A nanobody against a sigma-70 region 2 domain

A tryptophan is the landmark of this largely helical site, which also presents a hydrophobic patch, an arginine and an acidic stretch. The target is an RNA polymerase sigma-70 region 2 domain-containing protein from unclassified Gammaproteobacteria, possibly just one domain of it. All structures and binding outcomes described here are computed predictions, not measurements.

Target: MQKQYQQAITQYRQRVFSFANYSLRAREDAEDITQDVFIKLWQNWQRLDHSKLNAWLMRVAHNAVVR

Starting nanobody: QVQLVESGGGSVQPGGSLRLSCVVSGYTLSKLASGWFRQVPGKGLEWVSGISGRSGRTYYADSVKGRFTISQDNAKNTVYLQMNSLKPEDTAMYYCAAIDVFDYSEDGKFYWGKGTQVTVSS

Modelled complex:
């Protein structure tokens, strides 16, 4: 679990950050959003279909940006 | 090196309270996403609570919402888990965990403590 979670961060963190930064045009807010998205990944790790992680992460990032 | 050291575990009767502490050394806590997991022997890890080090936003598993409070003290570089209204099913080894999603030196590092035991029984 711990290594798989770390691999997910490595694989997707820049995509999540770039989306939030592009949407918000505020680097510090985008960093906060990115951190929050990966905490939500922790929260949902057991129930998620890990083959669809990219789509899930981008949906969470989109929802975080709009609120 | 980053180290996470938990303390504050112990035995308590149902309905009681404990406060767990996780002292972080080797890294600034405000740069980390931190949280608590727990494990009952023979079962998998269960995520309990998390806190965003920069924004201070807090998150809870449904099973602990309203009873547990996560917080952090950046001056002491410490994460806390206040556990109230404890139940026998909260009995577990509690682990502090942290990750810096922006640590570019090794693609983000996941840090894990040794755990502190919480036992809730009559």
């Amino acid at each position: 679990m711990q290594k798989q979670y770390q691999q997910a961060i490595t694989q997707y963190r820049q995509r999540v950050f770039s989306f939030a930064n592009y949407s918000l045009r505020a680097r510090e807010d985008a960093e906060d959003i990115t951190q929050d998205v990966f905490i939500k990944l922790w929260q949902n790790w057991q129930r998620l279909d890990h083959s669809k992680l990219n789509a899930w992460l981008m949906r969470v990032a989109h929802n975080a940006v709009v609120r | 090196q980053v180290q996470l050291v938990e303390s504050g575990g112990g035995s308590v009767q149902p309905g009681g309270s404990l406060r767990l502490s996780c002292v972080v050394s080797g890294y600034t806590l405000s740069k980390l996403a931190s949280g608590w997991f727990r494990q009952v022997p023979g079962k998998g890890l269960e995520w309990v609570s998390g806190i965003s080090g920069r924004s201070g936003r807090t998150y809870y598993a449904d099973s602990v919402k309203g009873r547990f409070t996560i917080s952090q003290d950046n001056a002491k570089n410490t994460v806390y888990l206040q556990m109230n209204s404890l139940k026998p099913e909260d009995t577990a080894m509690y682990y502090c965990a942290a990750i810096d999603v922006f640590d570019y030196s090794e693609d983000g590092k996941f840090y894990w403590g040794k755990g502190t035991q919480v036992t809730v029984s009559s």

Numbering is sequential along each chain, not by an antibody convention. Initially, the binder's framework and CDR3 surround target Trp42, CDR3 reaches target Arg13, and CDR2 faces the acidic residues. Each candidate is made from, and compared with, the reference: the best design so far.

Candidate 1. The Y104F substitution in CDR3 is predicted to be neutral for affinity. Tyrosine lies against target Arg13, and phenylalanine keeps that contact while adding Gln14 and Phe17. The hydroxyl appears dispensable. The starting design remains the reference.

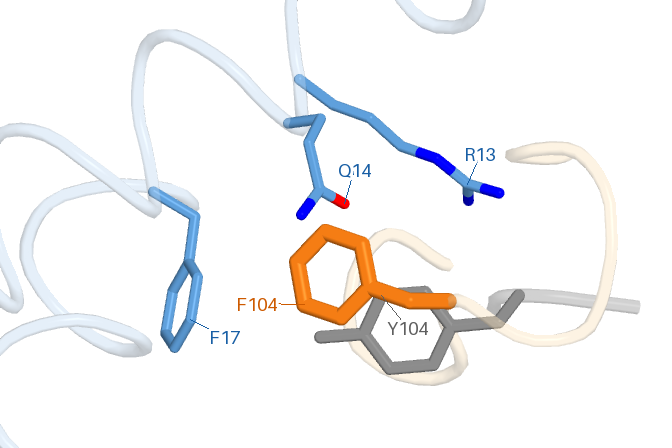
Y104F beside target Arg13, Gln14 and Phe17, with the old binder overlaid on the new pose, the old side chain gray, the new orange and target residues blue. Here and below, any dashes link polar atoms that lie close in one sampled model; the text counts only contacts that most of the models share.

Candidate 2. What A33G in CDR1 does to predicted binding is essentially nothing. Alanine rests against target Ile39, whereas glycine only grazes Gln35, Ile39 and Trp42. The methyl group seems to contribute little, and the edit is dropped.

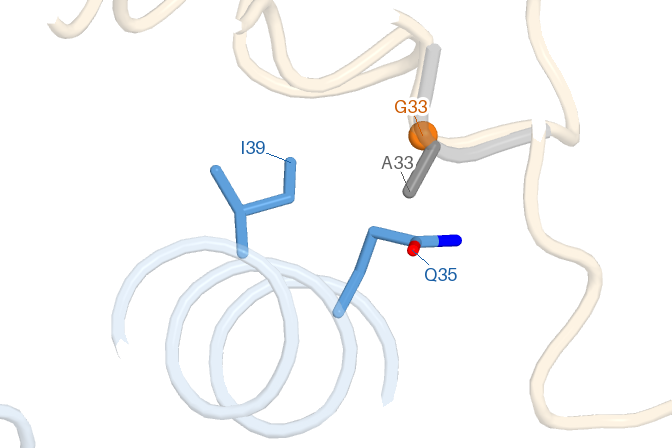
A33G with target Gln35 and Ile39.

Candidate 3. After G108P in CDR3, modelled binding remains comparable. Proline preserves the backbone hydrogen bond to target Gln6 and adds contact with Ile9, while binder Leu45 loses its backbone bond to target Gln46. The loop apparently tolerates this compact ring, but the reference stands.

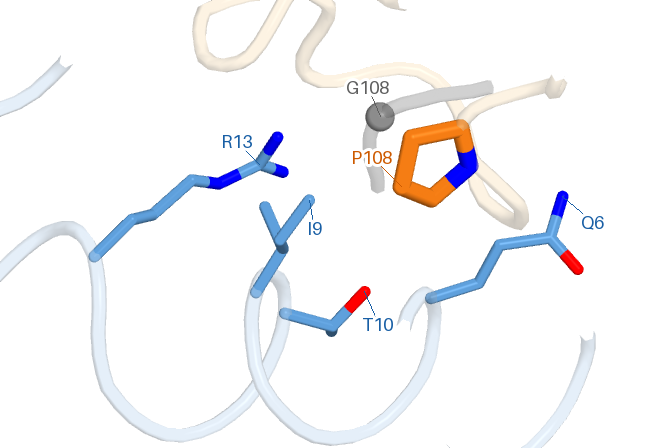
G108P with target Gln6, Ile9, Thr10 and Arg13.

Candidate 4. The paired CDR3 substitutions Y104F and F110H enhance predicted affinity. Phe104 meets target Arg13 and Gln14. Binder Phe110 lay against target Gln2, Tyr5 and Trp42, whereas histidine keeps Tyr5 and hydrogen-bonds to Trp42. Since Y104F alone is neutral, the gain probably comes from this smaller, polar ring. Both edits enter the reference.

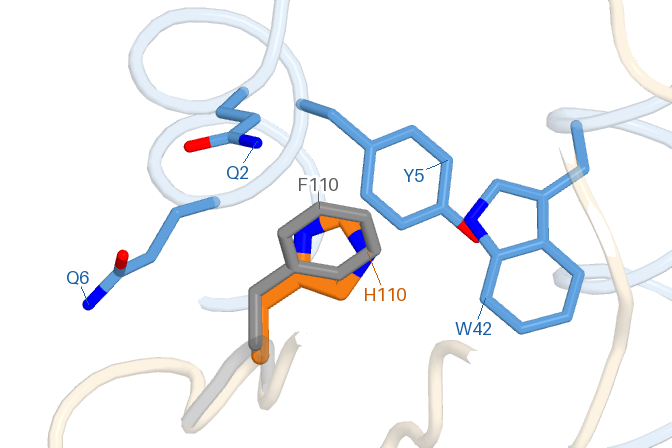
F110H with target Gln2, Tyr5, Gln6 and Trp42.

Candidate 5. K109Y in CDR3 does essentially nothing to computed binding. Lysine has no steady partner here, and tyrosine merely brushes target Gln6, suggesting a peripheral position. The edit is not kept.

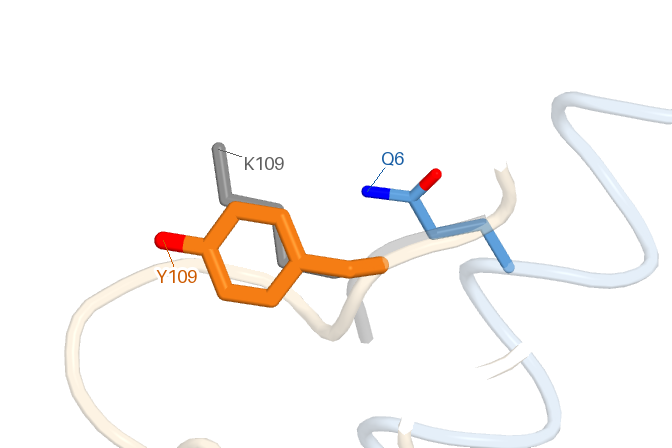
K109Y with target Gln6.

Candidate 6. Following E106Y in CDR3, predicted binding stays comparable. Both residues hydrogen-bond to target Arg13 through the backbone, which may explain why exchanging an acid for an aromatic matters so little. The reference is unchanged.

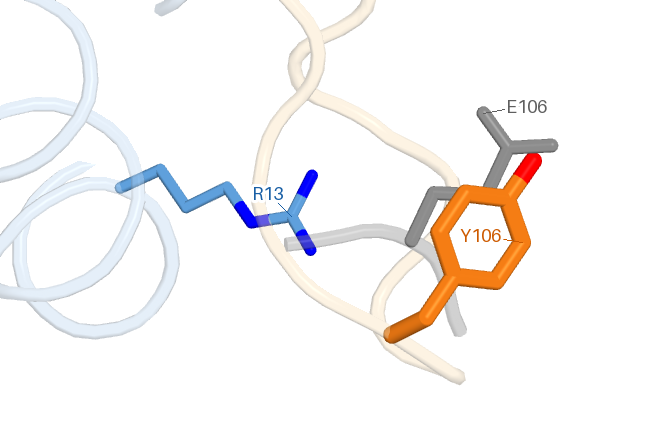
E106Y with target Arg13.

Candidate 7. The F102L substitution in CDR3 greatly enhances predicted affinity. Leucine touches the same target residues as phenylalanine, Glu31, Thr34 and Gln35, so these contacts alone do not explain the gain. A smaller side chain may let the loops settle: binder Leu32 gains a backbone bond to target Gln35, and binder Val101 and Phe104 reach target Ile9 and Phe17, respectively. This becomes the reference.

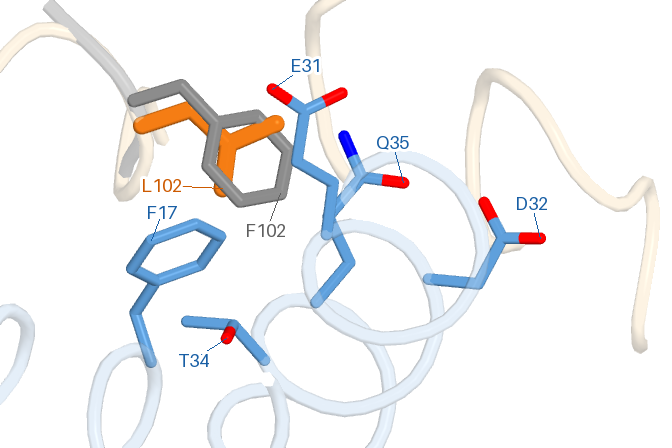
F102L with target Phe17, Glu31, Asp32, Thr34 and Gln35.

Candidate 8. Together, D107P and H110Q in CDR3 do essentially nothing to modelled binding. Position 107 only skims target Thr10 and Arg13, before and after. Gln110 gives up target Gln2 but retains Tyr5, Gln6 and the hydrogen bond to Trp42, suggesting that an amide can stand in for histidine. Neither edit is kept.

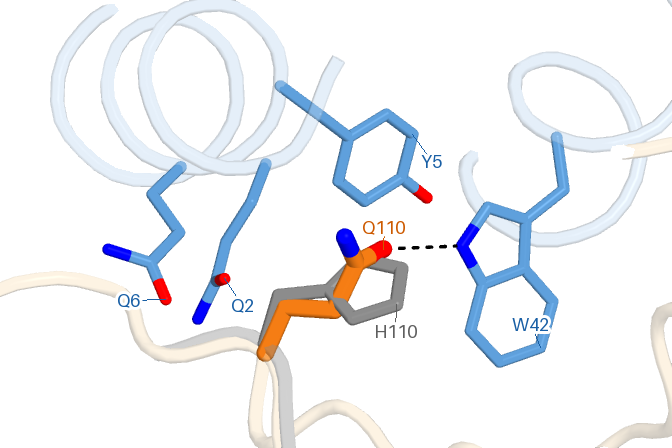
H110Q with target Gln2, Tyr5, Gln6 and Trp42.

Candidate 9. After V101Q in CDR3, predicted binding deteriorates sharply. Valine sits among target Ile9, Thr34, Gln35 and Phe38. Glutamine loses Ile9, and binder Lys31 and Ala33 disengage from target Gln35. A longer, polar side chain probably fits this partly hydrophobic niche poorly, and valine stays.

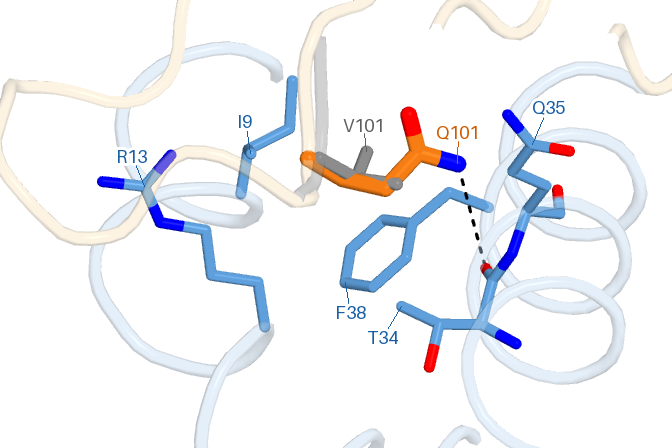
V101Q with target Ile9, Arg13, Thr34, Gln35 and Phe38.

Candidate 10. The G108Q substitution in CDR3 strongly reduces computed affinity. Glycine's backbone bond to target Thr10 gives way to one with Gln6, and the new side chain hydrogen-bonds to Arg13. However, binder Leu32 and Ala33 lose target Gln35, and binder Ala97 loses Trp42. Accommodating a long side chain may shift the binder. The edit is discarded.

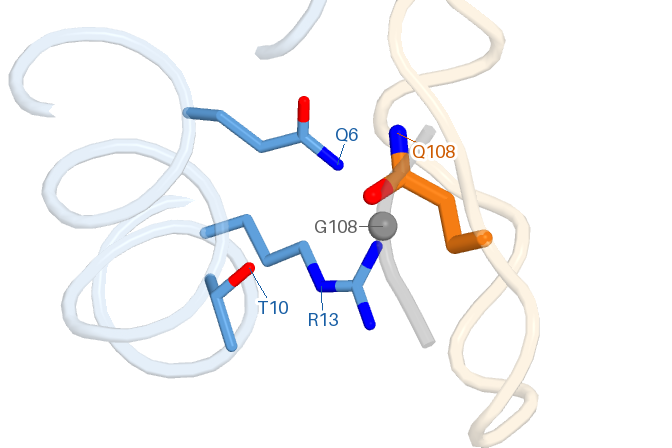
G108Q with target Gln6, Thr10 and Arg13, the old binder overlaid on the new pose.

Candidate 11. What H110Y in CDR3 does to predicted binding is reduce it greatly. Tyrosine still hydrogen-bonds to target Trp42 and touches Gln2 and Tyr5, but lacks histidine's contact with Gln6 and its backbone bonds to Gln2 and Gln6. Taken with the phenylalanine and glutamine results, this suggests that modest size matters alongside hydrogen bonding. Histidine stays.

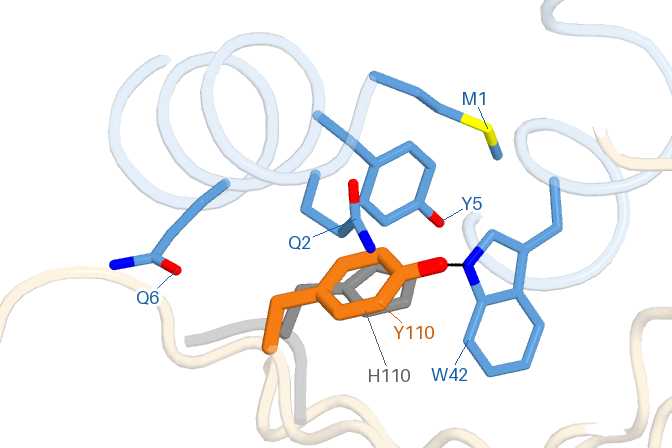
H110Y with target Met1, Gln2, Tyr5, Gln6 and Trp42.

Candidate 12. With S34F in CDR1 and F104P in CDR3, modelled binding deteriorates severely. Position 34 hardly reaches target Trp42 in either form. Pro104 exchanges the ring's packing against target Arg13, Gln14 and Phe17 for a backbone bond to Arg13. Lost aromatic contact or added bulk at 34 could be responsible, and the two cannot be separated. Both edits are dropped.

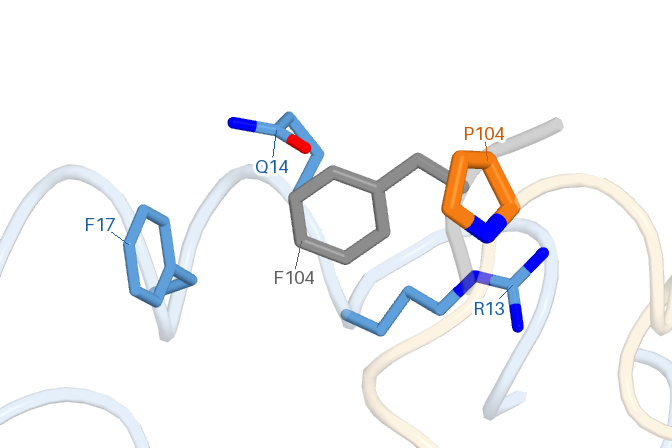
F104P with target Arg13, Gln14 and Phe17.

Candidate 13. The G35H substitution in CDR1 enhances predicted affinity. Glycine scarcely reaches target Trp42, whereas histidine lies against both Trp42 and Ile39, probably filling vacant space. Binder Tyr59 and Tyr60 also engage target Gln43, although binder Ala97 leaves Trp42. This becomes the reference.

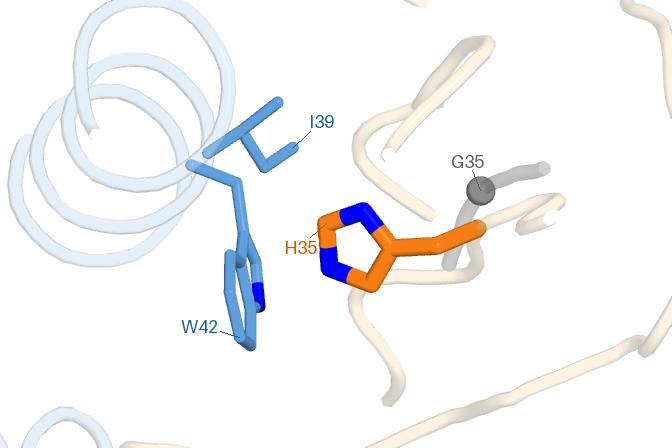
G35H with target Ile39 and Trp42.

Candidate 14. R57N in CDR2 does essentially nothing to computed binding. A salt bridge to target Asp36 becomes a hydrogen bond, and binder Ser52 regains its own bond to that aspartate. Neutral donors appear sufficient here, but the reference keeps arginine.

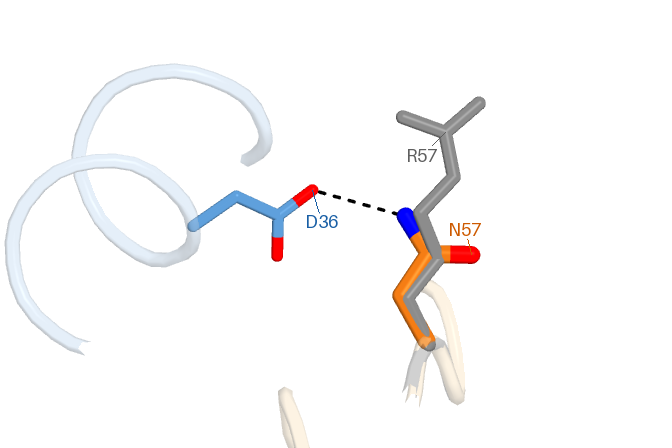
R57N with target Asp36.

Candidate 15. After H35G in CDR1 and R54K in CDR2, predicted binding deteriorates. Glycine surrenders the packing against target Ile39 and Trp42. Arg54 formed salt bridges with target Glu28 and Asp32, whereas lysine pairs with Glu31. Undoing the favorable histidine could account for the decline, so lysine's own effect is unknown. Neither edit is kept.

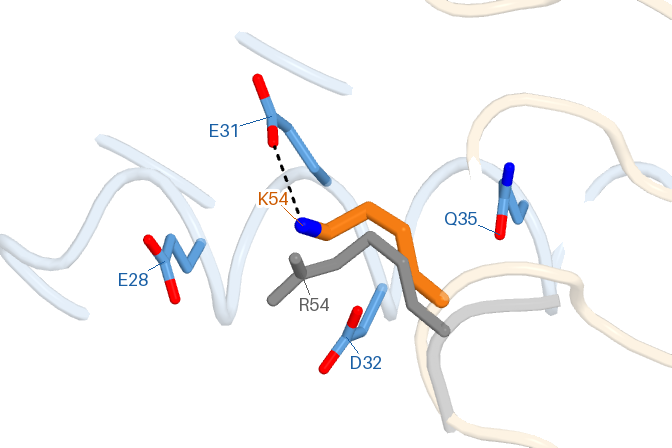
R54K with target Glu28, Glu31, Asp32 and Gln35.

Candidate 16. The substitutions S55M in CDR2 and G108L in CDR3 together reduce predicted affinity. Methionine touches target Asp32, as serine did. Leucine presses against target Gln6 and Ile9, which glycine only skirted, while binder Ser52 and Arg54 lose hydrogen bonds to target Gln35 and Glu28, respectively. Crowding at 108 would echo the glutamine result, though neither edit is isolated. The reference stands.

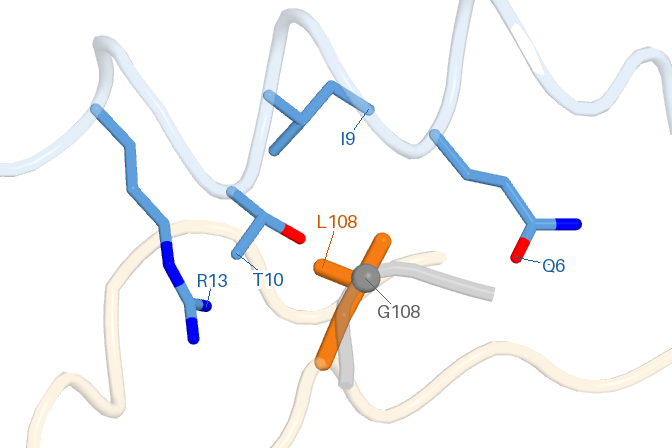
G108L with target Gln6, Ile9, Thr10 and Arg13.

The best design is candidate 13, carrying G35H, F102L, Y104F and F110H. It is predicted to bind far better than the starting nanobody, with a confidently modelled interface.

Final nanobody: QVQLVESGGGSVQPGGSLRLSCVVSGYTLSKLASHWFRQVPGKGLEWVSGISGRSGRTYYADSVKGRFTISQDNAKNTVYLQMNSLKPEDTAMYYCAAIDVLDFSEDGKHYWGKGTQVTVSS

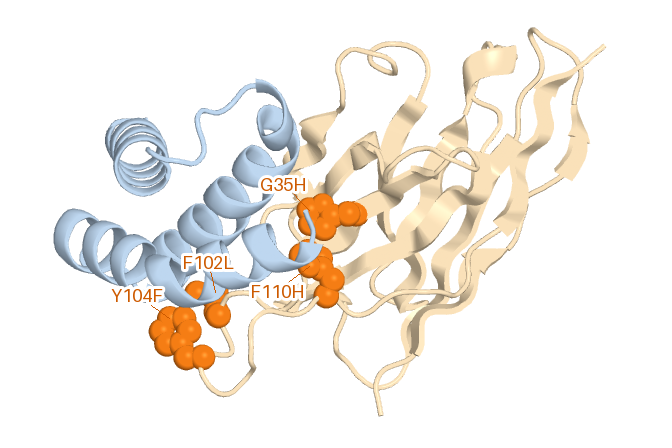
The final complex, with the target pale blue, the binder pale orange and side chains that differ from the start as orange spheres.

The predictions favor a binder that encloses target Trp42 with well-sized side chains. Alongside framework Phe37 and Trp47, this means histidine at binder position 35 and a compact hydrogen-bonding residue at 110, histidine or possibly glutamine. In CDR3 they favor small, nonpolar valine at 101 against target Phe38, and leucine over phenylalanine at 102. An aromatic ring at 104 and the loop's backbone bonds hold target Arg13 in the best model. CDR2 meets the acidic stretch with Arg54 and a hydrogen-bond donor at 57, which need not be charged.

The predictions disfavor glutamine at binder position 101, large aromatics at 110, long side chains at 108, and the combination of Phe34 with Pro104. Positions 33, 106 and 109 tolerate the changes tried. Throughout, fit appears to matter more than an added contact, since a new hydrogen bond can accompany much weaker predicted binding.